# A minibinder against lipoprotein NlpI

## The starting design

The starting design is a 76-residue minibinder that meets lipoprotein NlpI, from Bacteroidota, with three strands and a helix. Every structure here is predicted, and every binding outcome is inferred from those structures rather than measured.

Target sequence: MRYFFTLFAIVFLLTSCNNKEDRSSKLIRDGIQKLYAAEFEEAMEIFQKSAKLNPKNPEAWFYIGAMYQNKQDFNTAIEYYSKAIDLKNDYADAYYNRGQCWFYLGDRNNSCDDWLLAENYGRENLNELLDKCN

Starting binder: MSDDFKIEPSAYKKGDLAEFSARVFKRDPEDPDKWELVADYSFYPPGVSDDELKELLEEFAKNLLKKYIEKEEAEE

Folding the sequences together gives this model.
């Protein structure tokens, strides 16, 4: 009885997650269109809705972090970029942006560690930044 | 009025990885040779072709600069 009910709940949650993944991804695309229009408050609301609908979508957390970085709230941005990285550990752009946040906070060690990880995961054109780490 | 703001847009793309960024500066009202960074924005649009890159970057930069100019005028 207990194992049957638990397995049924897991299957139901997985099927619901697939539907939520599709809607979450559509919300990310909608938010990106608002970014092109420089409508940042609307974009933030859409990204927050995406993260609420599917908390396992790393892009939703990444874009929320980017909105806080745009407000120069670097500590909060780091928290959200770190969430995106926990969900996708090779997320080069999240490492790069988190490194920039650390740089603005004056933490050169964390900044340079994140920029190196961004390069390792495929982000190019970091030579000038990484030279400043030496 | 538009002399009080400047923008430094850039785009980076390798394969499917694209970054659009822009830095908006406002002229310091007390020192006209000094610029204050007022926005440093990046986003990572998927599916941007090489043909679209310049036009989309210019669209983003134009909208961003317009937003800061309108914000300044509304606060006056």
């Amino acid at each position: 009885m207990r194992y049957f009910f638990t397995l049924f709940a897991i299957v139901f949650l997985l099927t619901s997650c697939n539907n939520k993944e599709d809607r979450s991804s559509k919300l990310i695309r909608d938010g990106i269109q608002k970014l092109y229009a420089a409508e940042f408050e609307e974009a933030m609301e859409i990204f927050q809705k995406s993260a609420k609908l599917n908390p396992k979508n790393p892009e939703a957390w990444f874009y929320i972090g980017a909105m806080y970085q745009n407000k120069q709230d670097f500590n909060t941005a780091i928290e959200y970029y770190s969430k995106a990285i926990d969900l996708k550990n090779d997320y080069a752009d999240a490492y790069y942006n988190r490194g920039q946040c650390w740089f603005y906070l004056g933490d050169r060690n964390n900044s340079c560690d994140d920029w190196l990880l961004a390069e390792n995961y495929g982000r190019e054109n970091l030579n000038e930044l990484l030279d400043k780490c030496n | 009025m538009s002399d009080d703001f400047k923008i430094e847009p850039s785009a980076y793309k390798k394969g499917d990885l694209a970054e659009f960024s822009a830095r908006v500066f406002k002229r310091d009202p007390e020192d006209p040779d000094k610029w204050e960074l007022v926005a440093d924005y990046s986003f990572y649009p998927p599916g941007v072709s090489d043909d679209e890159l310049k036009e989309l970057l210019e669209e983003f930069a134009k909208n961003l600069l317009k937003k800061y100019i309108e914000k300044e005028e509304a606060e006056e």

The binder's helix lays L56, F60, N63, L64 and K67 over a patch running from target Y36 to F40. Binder strand 3, from D40 to P46, crosses several target helices. Binder Y12 and K14 on strand 1, with E19 on strand 2, reach the target loop carrying R123, E124 and N125. Each mutant is made from the best design so far and compared with it.

## The target's Y36 and F40 patch

The bottom line on L to W at position 56 is poorer predicted binding. The leucine rests against target Y36, whereas the tryptophan mutant cannot be placed reliably on the target. The indole may be too bulky for this spot on the helix. L56 stays.

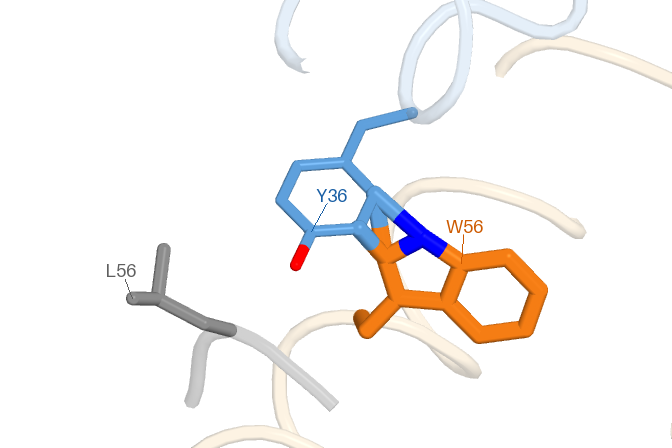
L to W at position 56 beside target Y36, with the old side chain in gray, the new one in orange and the target in blue. In every panel, a dashed line is a polar contact in that particular model; the text counts only contacts that most of the models share.

The mutant with F to Y at position 60 is predicted to bind less strongly. Binder F60 touches the rings of target Y36 and F40, and with tyrosine no dependable binding mode emerges. The only addition is a hydroxyl, which may be costly to bury here. F60 stays.

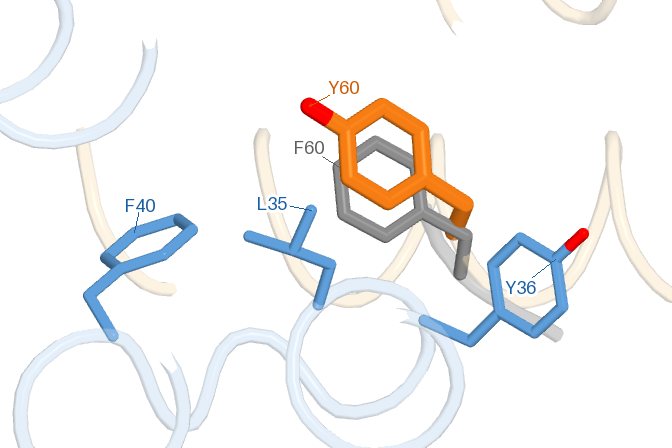
F to Y at position 60, with target L35, Y36 and F40.

Due to F to R at position 60, the modelled interaction is undermined. A flexible, charged side chain replaces the ring against target Y36 and F40, and the binder's placement becomes uncertain. Together with the tyrosine result, this suggests a site that dislikes polar groups. The mutation is dropped.

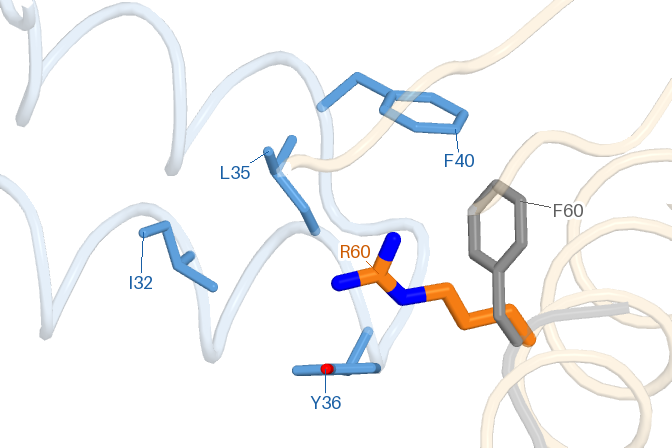
F to R at position 60, overlaid on the earlier design's pose, with target I32, L35, Y36 and F40.

For L to K at position 64, the verdict is poorer predicted binding. The leucine covers target A38 and F40, while the lysine mutant has no clear docking position. Those nonpolar side chains probably offer little to compensate a charge for losing its water. L64 stays.

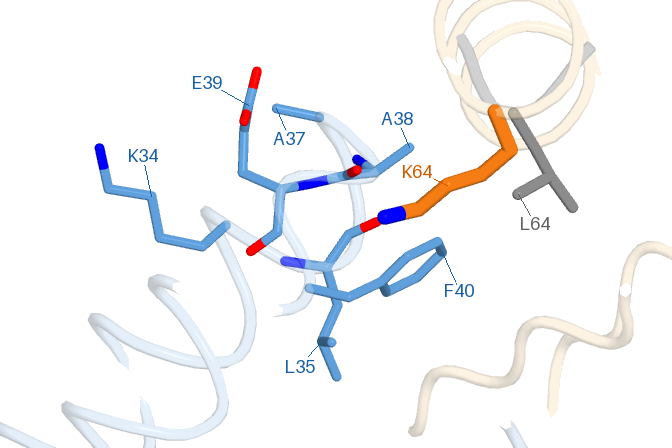
L to K at position 64, overlaid on the earlier design's pose, with target A38, E39, F40 and their neighbours.

The mutant combining F to L at position 60 with N to L at position 63 is expected to bind less strongly. It gives up the aromatic ring and the amide that hydrogen-bonds to the backbone of target Y36 and touches A37. No trustworthy complex results, and either mutation could be responsible. Neither is kept.

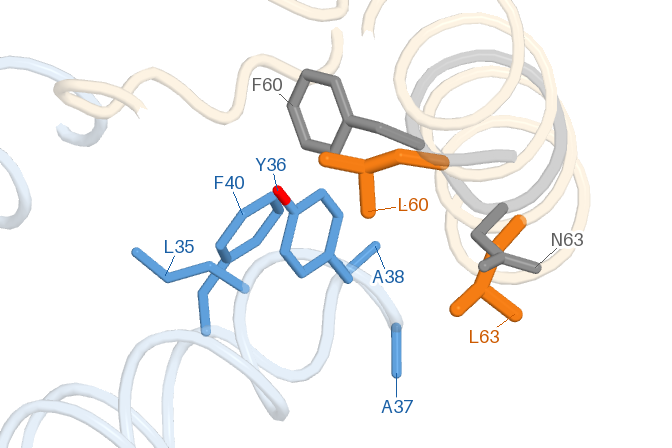
F to L at position 60 and N to L at position 63, overlaid on the earlier design's pose, with target Y36, A37 and F40.

With Y to W at position 41 and N to M at position 63, the predicted interaction is weakened. Binder Y41, on strand 3, lies against target F40 and N70, but the mutant's contacts cannot be assigned. Both mutants lacking N63 fare worse, which hints that its hydrogen bond matters, though neither isolates it. Both mutations are dropped.

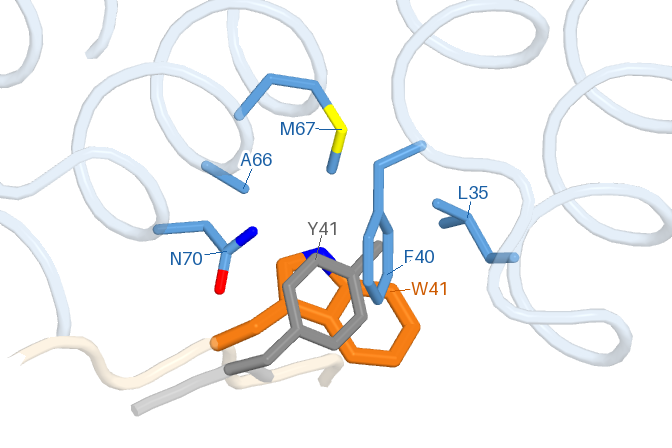
Y to W at position 41, overlaid on the earlier design's pose, with target L35, F40, A66, M67 and N70.

## Binder strands 1 and 3

The net result of Y to N at position 12 plus K to L at position 14 is poorer computed binding. Binder Y12 lies along target R123 to N125 and hydrogen-bonds to the E124 backbone, while binder K14 forms a salt bridge with target E124. With both replaced, the binder finds no convincing placement, and the two effects cannot be separated. The starting design remains the best design so far.

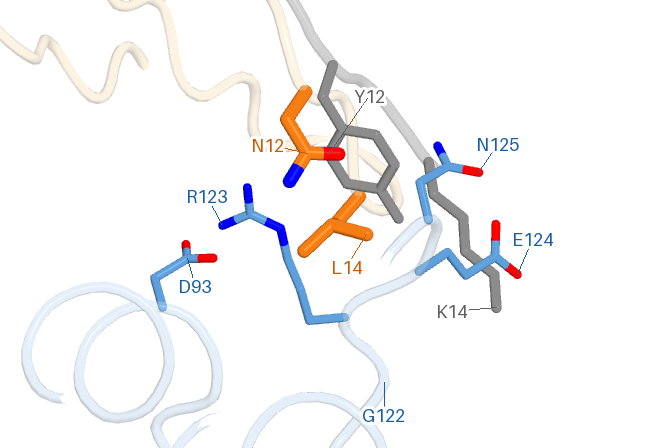
Y to N at position 12 and K to L at position 14, overlaid on the earlier design's pose, with target D93 and G122 to N125.

The mutant with P to D at position 45 is predicted to bind far more strongly. Proline only leans on target Y36. Aspartate keeps that contact, adds a hydrogen bond to it, touches target I32 and forms a salt bridge with target R29. Elsewhere, the backbone of binder S42 gains a hydrogen bond to target N70, while binder F43 and P46 draw away from I32. The gain plausibly comes from a carboxylate engaging polar partners that proline cannot. D45 is carried forward.

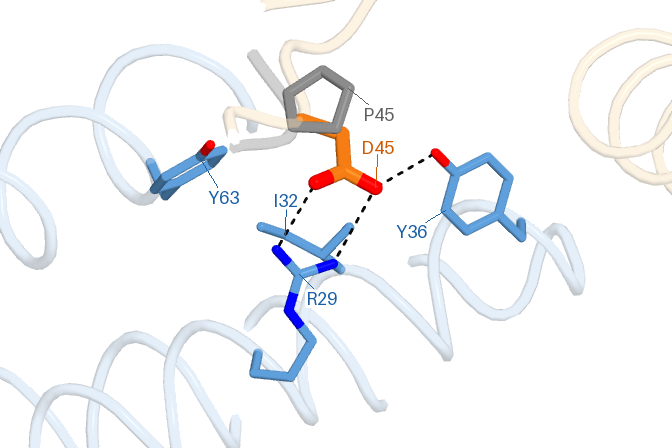
P to D at position 45, with target R29, I32, Y36 and Y63.

After K to E at position 14, the modelled interaction is essentially undisturbed. The side chain still lies against target E124, but the salt bridge becomes a close pair of like charges. So little effect suggests that the bridge contributes little, perhaps because water screens the charges. The mutation is not kept.

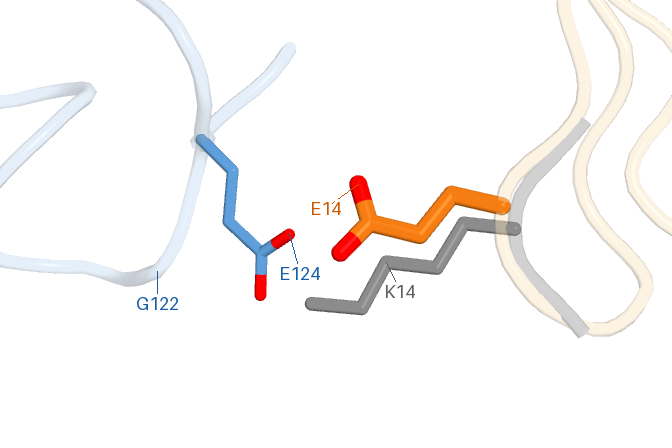
K to E at position 14, with target G122 and E124.

The bottom line on F to T at position 43 is much poorer predicted binding. The phenylalanine sits on target L35 and Y36, and the threonine mutant yields no reliable complex. A short, polar side chain probably leaves this hydrophobic surface uncovered. F43 stays.

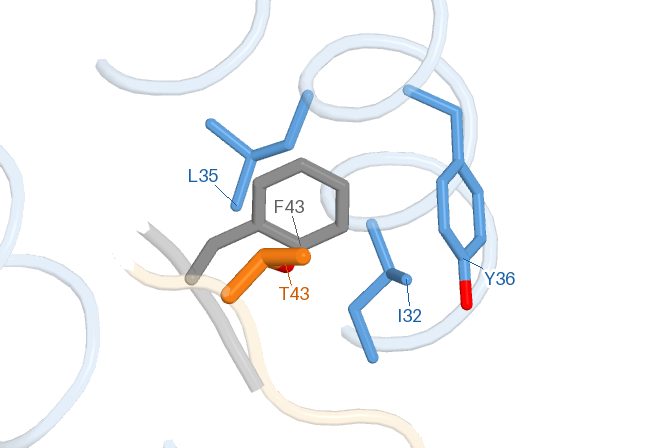
F to T at position 43, with target I32, L35 and Y36.

The mutant with K to Q at position 14 is expected to bind more strongly. Glutamine still rests on target E124 but trades the salt bridge for hydrogen bonds to the backbone of target G122 and E124. Binder Y12 also recovers its original contact with target R123 and its bond to the E124 backbone. Since lysine and glutamate fare alike, bonding to the loop's backbone seems to count for more than charge. Q14 is carried forward with D45.

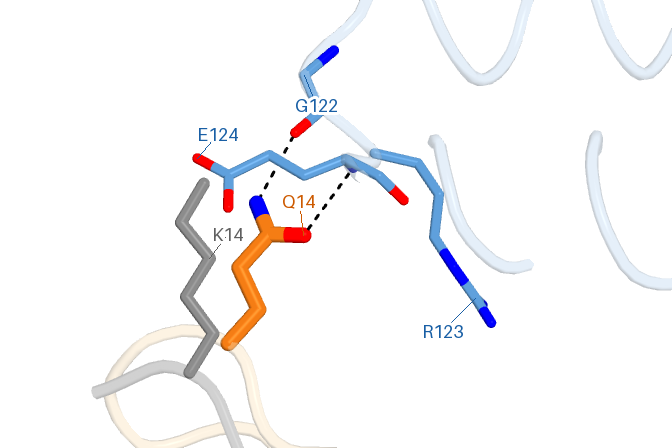
K to Q at position 14, with target G122, R123 and E124.

## The rim of the interface

Due to K to Y at position 67, the predicted interaction is undermined. In the best design so far, this lysine contacts only target F40, and tyrosine does the same. Binder F60 gains target L35, but binder L64 slips off target A38 and binder Y44 loses its packing against target Y63. The ring may shift its neighbours without adding a partner of its own. K67 stays.

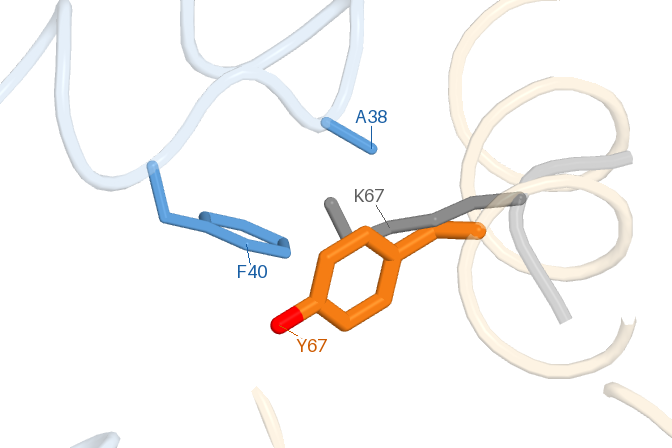
K to Y at position 67, with target A38 and F40.

For D to L at position 40, the upshot is that predicted binding is about the same. The aspartate, hydrogen-bonded to target Y104 in the starting design, by now only grazes target N70. Leucine brushes both, and binder Y12 picks up target N125. Position 40 seems too loosely engaged for the swap to matter. D40 stays.

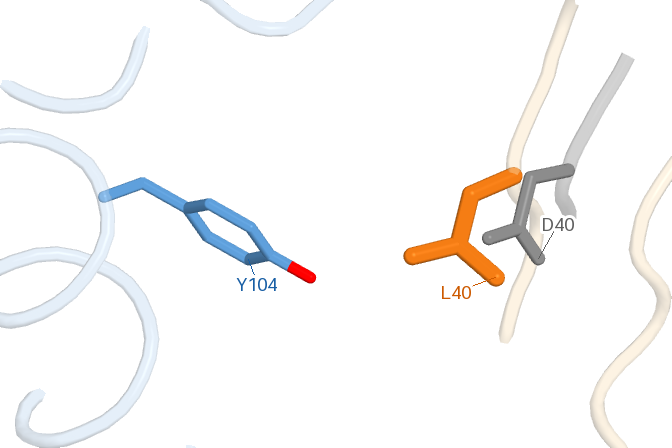
D to L at position 40, with target Y104.

The mutant with L to A at position 17 and V to Y at position 48 is predicted to bind far less strongly. Binder L17 just reaches target D93, binder V48 just reaches target Y36, and neither replacement holds a consistent contact. Binder Q14 takes over target R123 from Y12 but loses its bond to target G122, and binder Y44 loses packing against target Y63. These shifts do not clearly explain so large a drop, or which mutation causes it. Neither is kept.

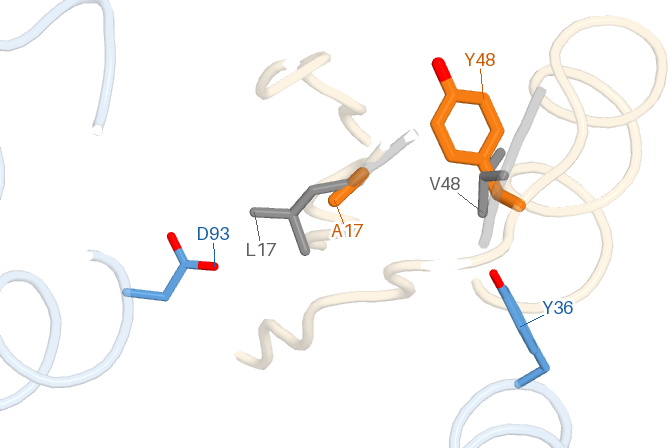
L to A at position 17 and V to Y at position 48, with target Y36 and D93.

## Binder strand 3 and the adjoining loop

With F to M at position 43, the computed interaction is largely undisturbed. Methionine covers target L35 and Y36 as phenylalanine does, although binder L64 loses target A38. Set beside the threonine result, this suggests that the site needs hydrophobic bulk, which need not be aromatic. F43 stays.

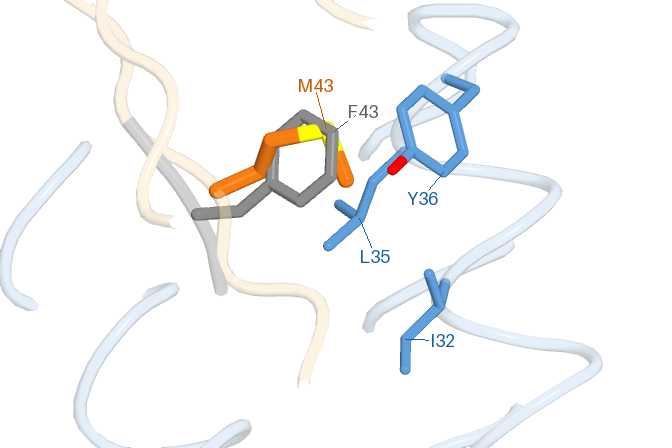
F to M at position 43, with target I32, L35 and Y36.

The verdict on V to M at position 48 is much poorer predicted binding. The valine only skims target Y36, yet the methionine mutant cannot be docked with any certainty. Contacts do not explain this. Both mutants with a larger residue here fare much worse, so valine may help shape the binder's loop. V48 stays.

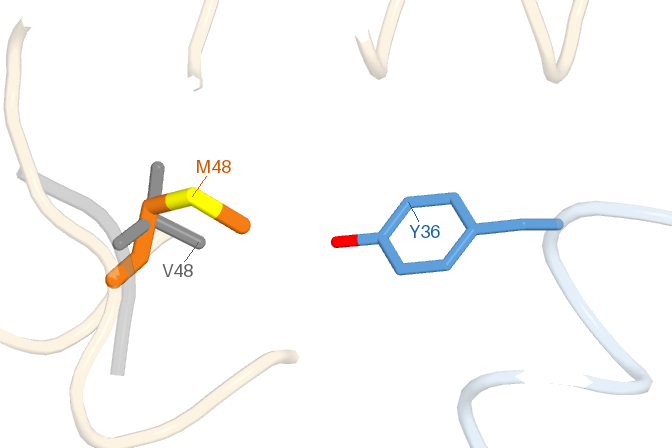
V to M at position 48, with target Y36.

The mutant with Y to V at position 44 and P to R at position 46 is predicted to bind more strongly. Valine keeps the contact with target F62 and the backbone hydrogen bond to target Y63, but gives up tyrosine's packing against target Y63, D93 and N97 and its hydrogen bonds to N97 and R123. Where proline hardly reaches target I32 and Y63, arginine forms a salt bridge with target D93.

At the target loop, binder Q14 and L17 now meet R123, while binder Y12 leaves it and moves its hydrogen bond from the E124 backbone to N125. The smaller valine may clear the arginine's path to target D93, but neither mutation is tested alone. Both are carried forward.

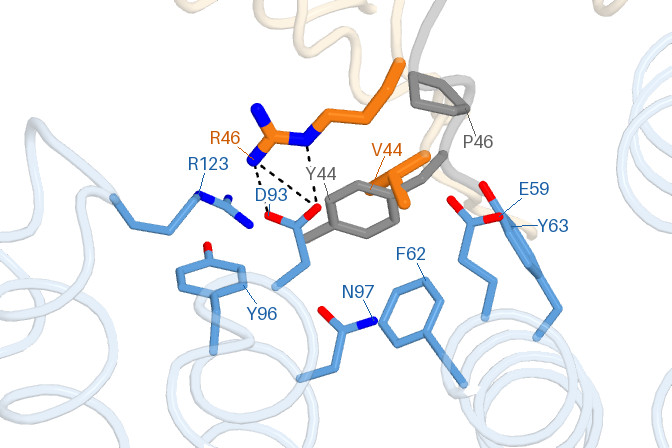
Y to V at position 44 and P to R at position 46, with target F62, Y63, D93, N97, R123 and nearby residues.

## The whole interface

The best design overall carries K to Q at position 14, Y to V at position 44, P to D at position 45 and P to R at position 46. It is predicted to bind far better than the starting design, and its interface is modelled with confidence.

Final binder: MSDDFKIEPSAYKQGDLAEFSARVFKRDPEDPDKWELVADYSFVDRGVSDDELKELLEEFAKNLLKKYIEKEEAEE

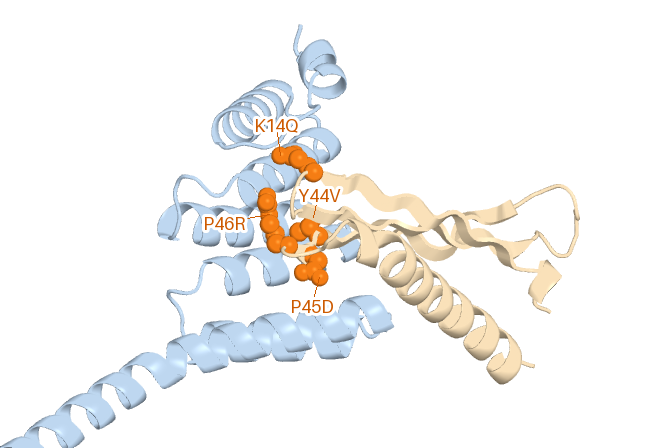
The final complex, with the target in pale blue, the binder in pale orange and the side chains that differ from the start as orange spheres.

The predictions favor a nonpolar core over target L35, Y36, A38 and F40. The binder supplies it with L56, F60, L64 and a large hydrophobic residue, F or M, at position 43. Binder Y41 and N63 border this core, though their separate contributions are untested.

Around the core, the predictions favor well-matched polar groups: aspartate at binder position 45 for target R29 and Y36, a neutral amide at 14 for the target loop's backbone, and arginine at 46 for target D93, paired with valine at 44. Binder position 40 accepts either D or L.

The binder changes predicted to be worth avoiding are polar or charged side chains at 43, 60 and 64, tryptophan at 56, tyrosine at 67, and a larger residue in place of V48, however slight its contact with the target.